The target is a regulatory protein from Eubacteriales.

Target sequence: MSNDRKNKFVSIGYGNVVNSDRVLAVLSVSGHAAQRRLKIAEEQGKLIDGTCGRKTRAIIVLDQDGCVLTTGLNAQTLTDRLNGENTDDE

Starting antibody Fv, numbered sequentially along each chain: VH: EVQLQQSGGELAKPGASVKMSCKSSGYKYDFAVIHWAKQAAGAGLEWIGYITTNGVVMAYNAAFKGKATLAADKSSSTAYMAAAALTSEDSAVYYCARVEGIYITYWGQGTTLTVSS VL: DVLMTQAPLTLPVSLGDQASISCRSSQALLHEIFGNLLEWYLQKPGQSPALLIYKASNRASGVPDRFSGSGSGTDFTLKISRVEAEDLGVYYCFQSVHNPPTFGGGTKLEIK

Structure prediction before any mutation:
Amino acid sequence: MSNDRKNKFVSIGYGNVVNSDRVLAVLSVSGHAAQRRLKIAEEQGKLIDGTCGRKTRAIIVLDQDGCVLTTGLNAQTLTDRLNGENTDDE
Amino acid sequence: EVQLQQSGGELAKPGASVKMSCKSSGYKYDFAVIHWAKQAAGAGLEWIGYITTNGVVMAYNAAFKGKATLAADKSSSTAYMAAAALTSEDSAVYYCARVEGIYITYWGQGTTLTVSS
Amino acid sequence: DVLMTQAPLTLPVSLGDQASISCRSSQALLHEIFGNLLEWYLQKPGQSPALLIYKASNRASGVPDRFSGSGSGTDFTLKISRVEAEDLGVYYCFQSVHNPPTFGGGTKLEIK
């Protein structure tokens, strides 16, 4: 059996989902790289809010056109969902 | 200027499904967030959900999960909303709307759905 | 869900009057990145909604300066300094800070 059974859409909280095959990176919001990407994405109209009024804890960089998605989930939780949710007991 | 052209009105029987479309034109950037809203006769507006024009990100109002399904076709600049298991409570005008920046800026003309009793 | 309460539900006016419409949200609408993310829309009879005010206080392109928005947090106001016939219709406030995004119930502006 191949890995083609992976769930492509991953919950990022509050009814928002993202196609996991299109995620380039997950960054903690506290980092300078995340802050710079947020500013650029907002200026270009490519910022999607997935926090639903909660504090932003991480951003998700998508593989096209510098699109950025905010989330209230922390970067480790998101990374685990994107990389390890299909594994046993983690 | 950005324009959203929605598909024509629908007359449906209870239990049927419909699929309506929302075609964007005149935009500067092809990436956008497309929202959908319902307005029953004599009522206010109710948010259904959104989808990005590349189909990558979406969300649903919990009240419409299982009722509405959103899709997008980037190559034709068209977003779709399907509604299933129709009842008379689904009779309404349905709007698509396009975000510019981070707020809804442009609205389609609406698609009227009438579900016979 | 965030409840958006508009008052009044119906606002009868004479042409040239000042009009004031309030919108109160059950939760604060200040977004740490986007600011006061509250919009006002006008739906004229037989038409789709059209944007009037974004981020609580900014007029959209082409909107006359007789329209002004104010407020923050949970309490927002739309004012029309001199009502004209073309201003008649239903005004909706809208929040997209909290999921699901929600509309106010609407305020119908009509002639006495």

All structures and binding outcomes here are computed predictions, and none has been measured.

How does VH V56->I affect recognition of the target? Predicted recognition improves, and this variant becomes the baseline, the design on which further mutations are made. Both residues form a backbone hydrogen bond with target N19 and rest against target R22 and L62. Isoleucine's extra carbon may fill that spot better, and nearby VH N54 gains a hydrogen bond to target D65.

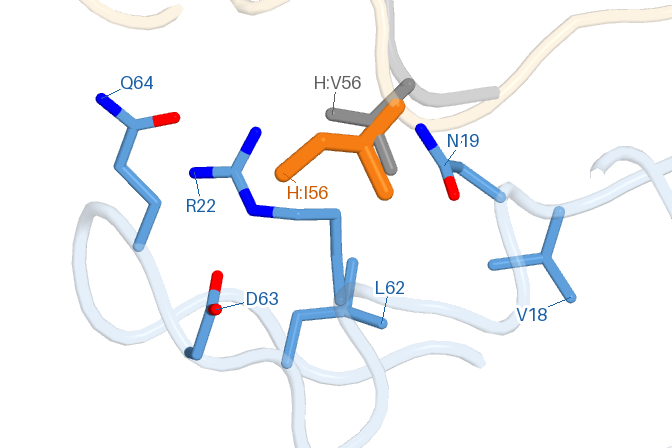
VH V56->I, with the old side chain gray, the new one orange, and target residues including N19, R22 and L62 blue. The close-ups each come from a single predicted structure, whose polar contacts are dashed; a bond that most other predictions lack is treated as absent in the text.

Is binding worse or better with VH F31->L + VH I56->N? Far worse in the prediction, so the baseline stays. VH F31 originally lies against target K46, I48, D65 and C67, and VH I56 against target R22 and L62. The variant has no reliable modelled placement. Both mutations reduce nonpolar surface, but this step cannot separate their effects.

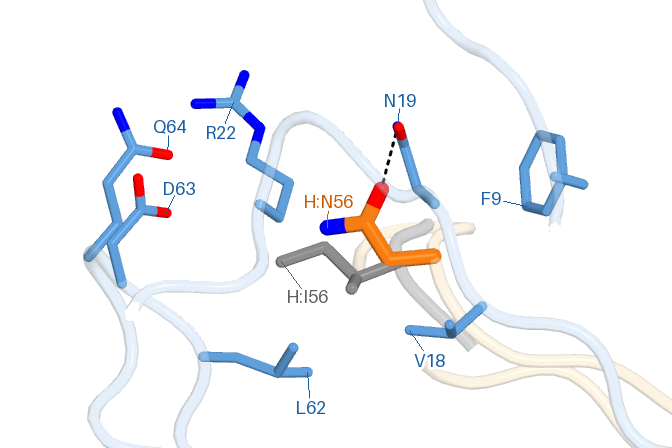
VH I56->N, with target residues including N19, R22 and L62.

Does the VH V57->I variant bind less or more avidly than the baseline? It is predicted to bind much less avidly and is dropped. Valine sits against target I48 and L69, whereas the isoleucine variant cannot be placed with confidence. The site may be too tight for one more carbon.

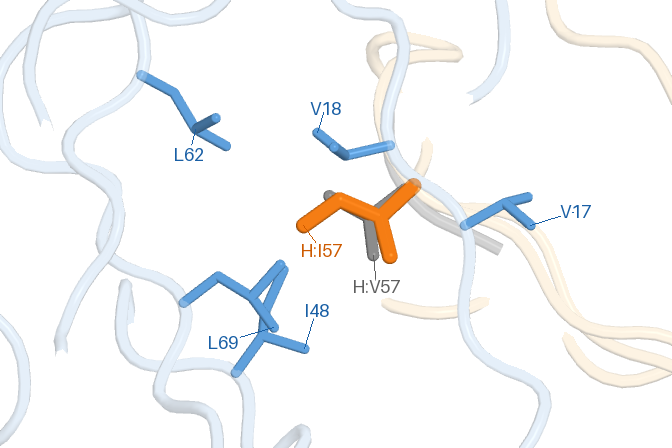
VH V57->I, with target residues including V18, I48 and L69.

Does VH N54->R + VH I56->V strengthen or weaken the complex? It weakens the modelled complex, and neither mutation is kept. VH 54 trades its hydrogen bond to target D65 for contact with target Q64 and brings a positive charge near target R22, which probably repels it. The VH K74 salt bridge to target D65 and a VL E32 hydrogen bond to target T56 also disappear. Valine keeps the contacts at VH 56 and adds target Q64, but it undoes an earlier gain, so arginine cannot take all the blame.

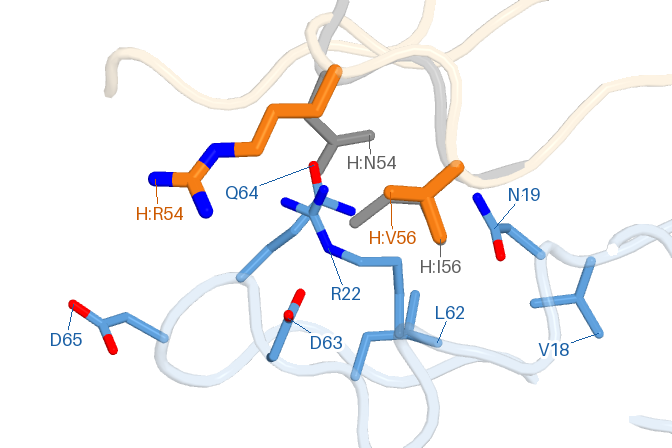
VH N54->R + VH I56->V, with target residues including R22, Q64 and D65.

What happens to affinity with VH I56->V + VL N99->R? Predicted affinity falls, leaving the baseline in place. VL 99 stays against target C52, but its hydrogen bond moves from the backbone of target Y14 to target N16. VH 56 keeps its partners. Although some contacts form elsewhere, VH F31 leaves target I48 and VL E32 loses a hydrogen bond to target T56. The return to valine could explain the decline, so arginine's own effect is unclear.

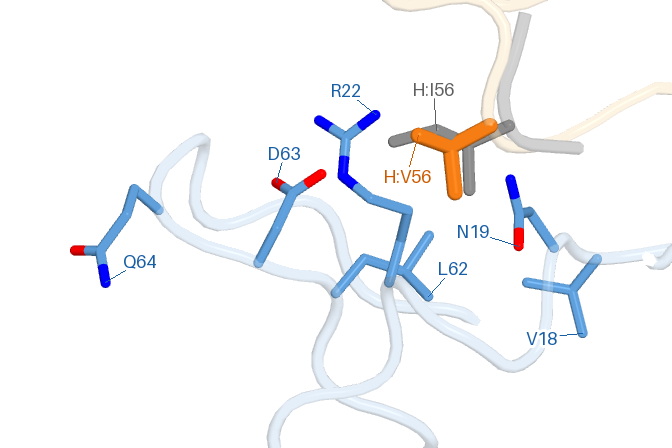
VH I56->V, with target residues including N19, R22 and L62.

Would you estimate that VH I56->K strengthens, weakens or preserves binding? It greatly weakens predicted binding and is discarded. No dependable bound arrangement emerges. A likely reason is that lysine puts a positive charge beside target R22 and nonpolar L62, where isoleucine offers an uncharged surface.

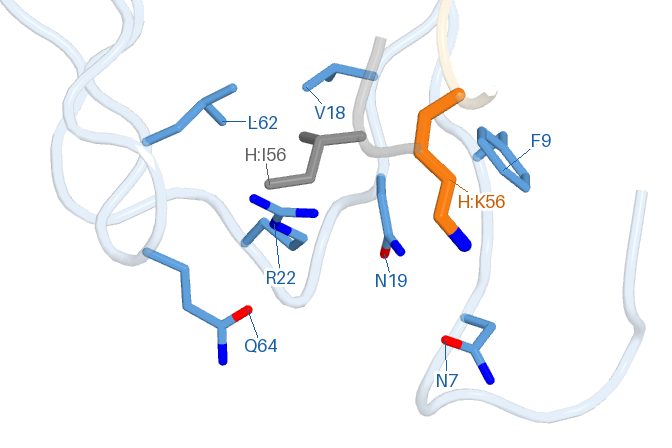
VH I56->K, with target residues including N19, R22 and L62.

What does VH F31->L alone do to recognition? Predicted recognition suffers badly, so phenylalanine stays. Its ring spans target K46, I48, D65 and C67, and with leucine the binder's position becomes uncertain. Leucine is also hydrophobic, which suggests that the ring's breadth or flatness matters. This mutation could by itself account for the large drop in the second step.

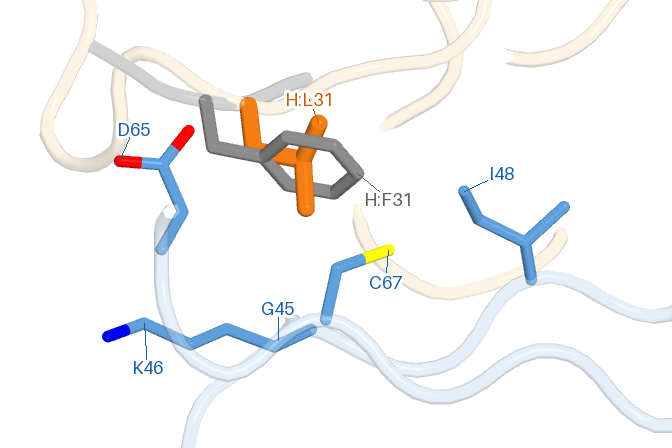
VH F31->L, with target G45, K46, I48, D65 and C67.

Is binding worse or better with VL F34->W? Better, as computed, and the variant becomes the baseline. In the preceding baseline, phenylalanine rests only on target L47. Tryptophan keeps that contact, reaches target E42 and D49, and hydrogen bonds to E42. Its larger ring and its NH donor, which phenylalanine lacks, seem to suit this partly nonpolar, partly acidic patch.

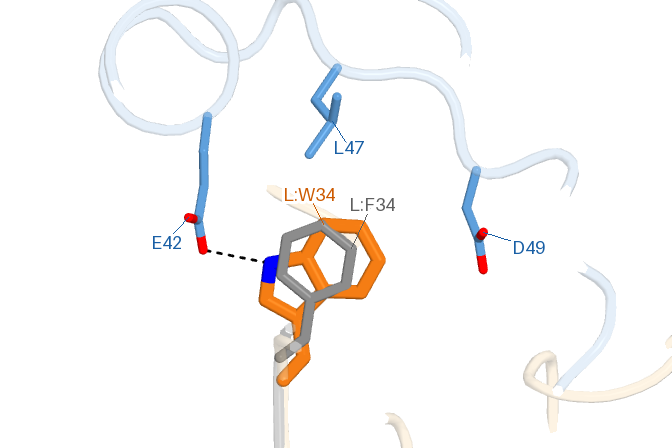
VL F34->W, with target E42, L47 and D49.

Does the VL H98->Y variant bind less or more avidly than the baseline? More avidly, by prediction, and tyrosine is carried forward. Histidine only grazes target C52 and G53, while tyrosine settles against G53. Glycine leaves its backbone accessible, and the larger ring plausibly covers it better.

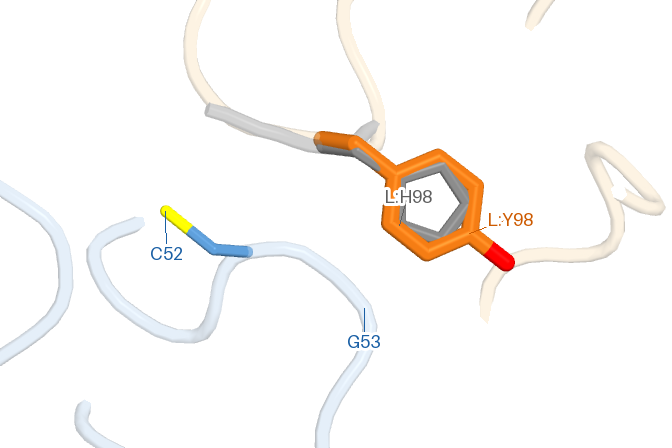
VL H98->Y, with target C52 and G53.

Does VH V57->Y + VL Y98->M strengthen or weaken the complex? It weakens the predicted complex severely, and both mutations are dropped. Tyrosine at VH 57 retains target I48 and L69, adds target N16, V17 and V18, and hydrogen bonds to N16. VL 98 shifts from target G53 to C52. Meanwhile, VH Y50 loses its packing against target I48, as does VL W34 against target E42. Bulk at VH 57 may displace other parts of the interface, though losing the VL 98 ring may also matter.

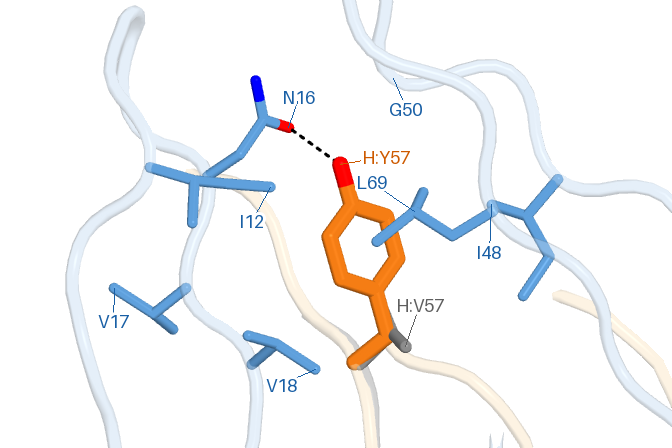
VH V57->Y, with target residues including N16, V17, V18, I48 and L69.

What happens to affinity when VL V97->L is introduced? Computed affinity falls, so valine remains. Leucine touches target G53 but lacks valine's backbone hydrogen bond to it. Packing is also lost between VL H31 and target D49, and between VL N99 and target C52, although VL Y98 now reaches C52. Valine, branched close to the backbone, may hold the loop in a shape suited to that bond.

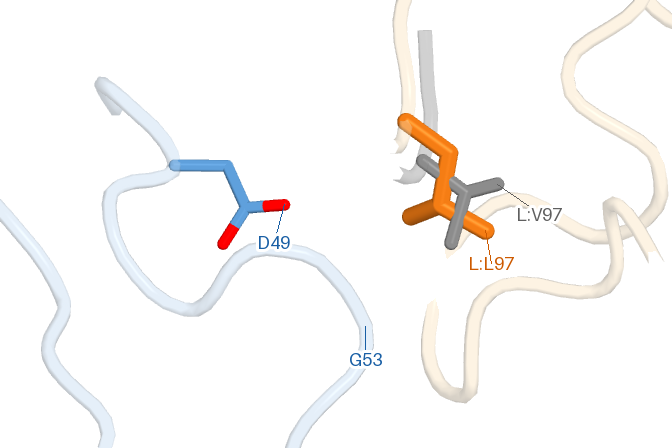
VL V97->L, with target D49 and G53.

Would you expect VL W34->F to strengthen, weaken or preserve binding? It weakens modelled binding, and the baseline keeps tryptophan. Phenylalanine still meets target E42 and L47, but gives up the E42 hydrogen bond and the contact with target D49. This reversal supports the earlier reading that ring size and a donor are useful here.

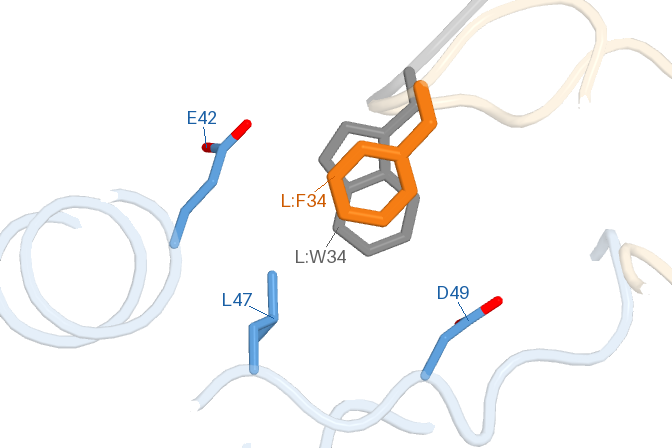
VL W34->F, with target E42, L47 and D49.

How does VH G101->H affect recognition? Predicted recognition looks essentially the same, and the baseline is unchanged. Glycine merely brushes target G45, and histidine finds no lasting partner, so there is apparently little to lose and nothing gained.

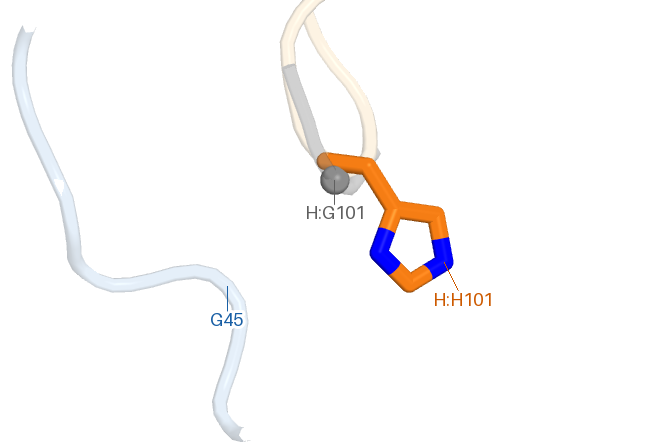
VH G101->H, with target G45.

Is binding worse or better with VH I102->L + VL V97->L? Much worse, as modelled, and the pair is set aside. VH 102 goes from no stable contact to a faint touch on target L47. Leucine at VL 97 repeats its earlier losses, including the backbone bond to target G53, and now VL Y98 also leaves G53. The drop exceeds that of VL V97->L alone, suggesting an added cost from VH I102->L that its own contacts do not explain.

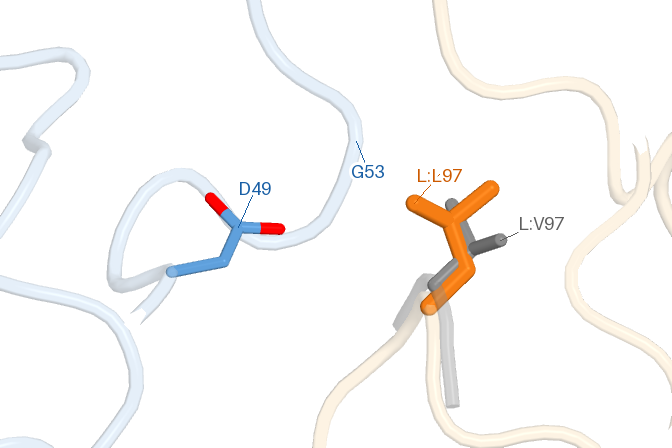
VL V97->L, with target D49 and G53.

Does the VH Y29->N + VH V33->I variant bind less or more avidly than the baseline? More avidly in the prediction, and both mutations are kept. Tyrosine at VH 29 has no persistent partner, whereas asparagine hydrogen bonds to the backbone of target Q44. At VH 33, the longer isoleucine turns a marginal contact with target I48 into nonpolar packing. Either or both could supply the gain, since neither is tested alone.

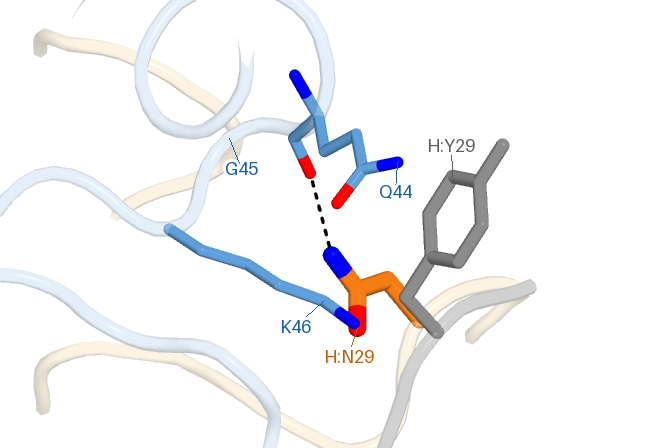
VH Y29->N, with target Q44, G45 and K46.

The best design overall carries VH Y29->N + VH V33->I + VH V56->I + VL F34->W + VL H98->Y. It is predicted to bind far better than the starting antibody, with a confidently modelled interface.

Final sequence: VH: EVQLQQSGGELAKPGASVKMSCKSSGYKNDFAIIHWAKQAAGAGLEWIGYITTNGIVMAYNAAFKGKATLAADKSSSTAYMAAAALTSEDSAVYYCARVEGIYITYWGQGTTLTVSS VL: DVLMTQAPLTLPVSLGDQASISCRSSQALLHEIWGNLLEWYLQKPGQSPALLIYKASNRASGVPDRFSGSGSGTDFTLKISRVEAEDLGVYYCFQSVYNPPTFGGGTKLEIK

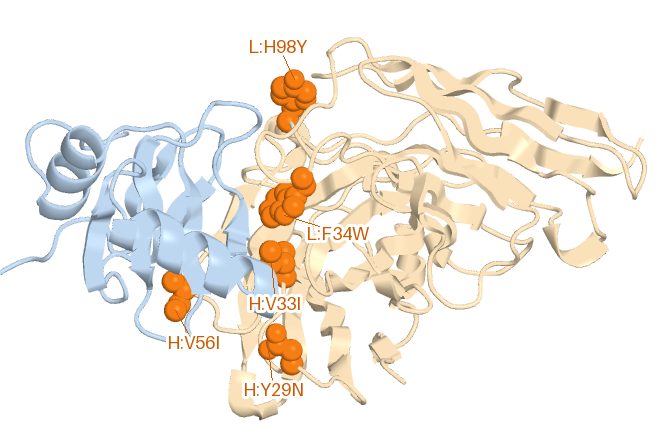
The final complex, with the target pale blue, the binder pale orange, and side chains that differ from the start as orange spheres.

The predictions favor a binder that surrounds target I48 with nonpolar surface, supplied here by VH F31, I33, Y50, T52 and V57. They prefer an aromatic ring at VH 31, compact valine at VH 57, and isoleucine at VH 56 beside target R22 and L62. In VL, they favor tryptophan at 34 for the patch around target E42, and tyrosine at 98 against target G53.

The favored design also keeps backbone hydrogen bonds from VH I56, VH M58 and VL V97 to target N19, V17 and G53, respectively. Polar partners complete the interface: VH N29 for target Q44, VH N54 and K74 for target D65, and VL H31, E32 and N99 for target D49, T56 and Y14.

The predictions argue against leucine at VH 31 or VL 97, extra bulk at VH 57, and positive charge near target R22. Added contacts appear most useful when they leave the existing ones intact.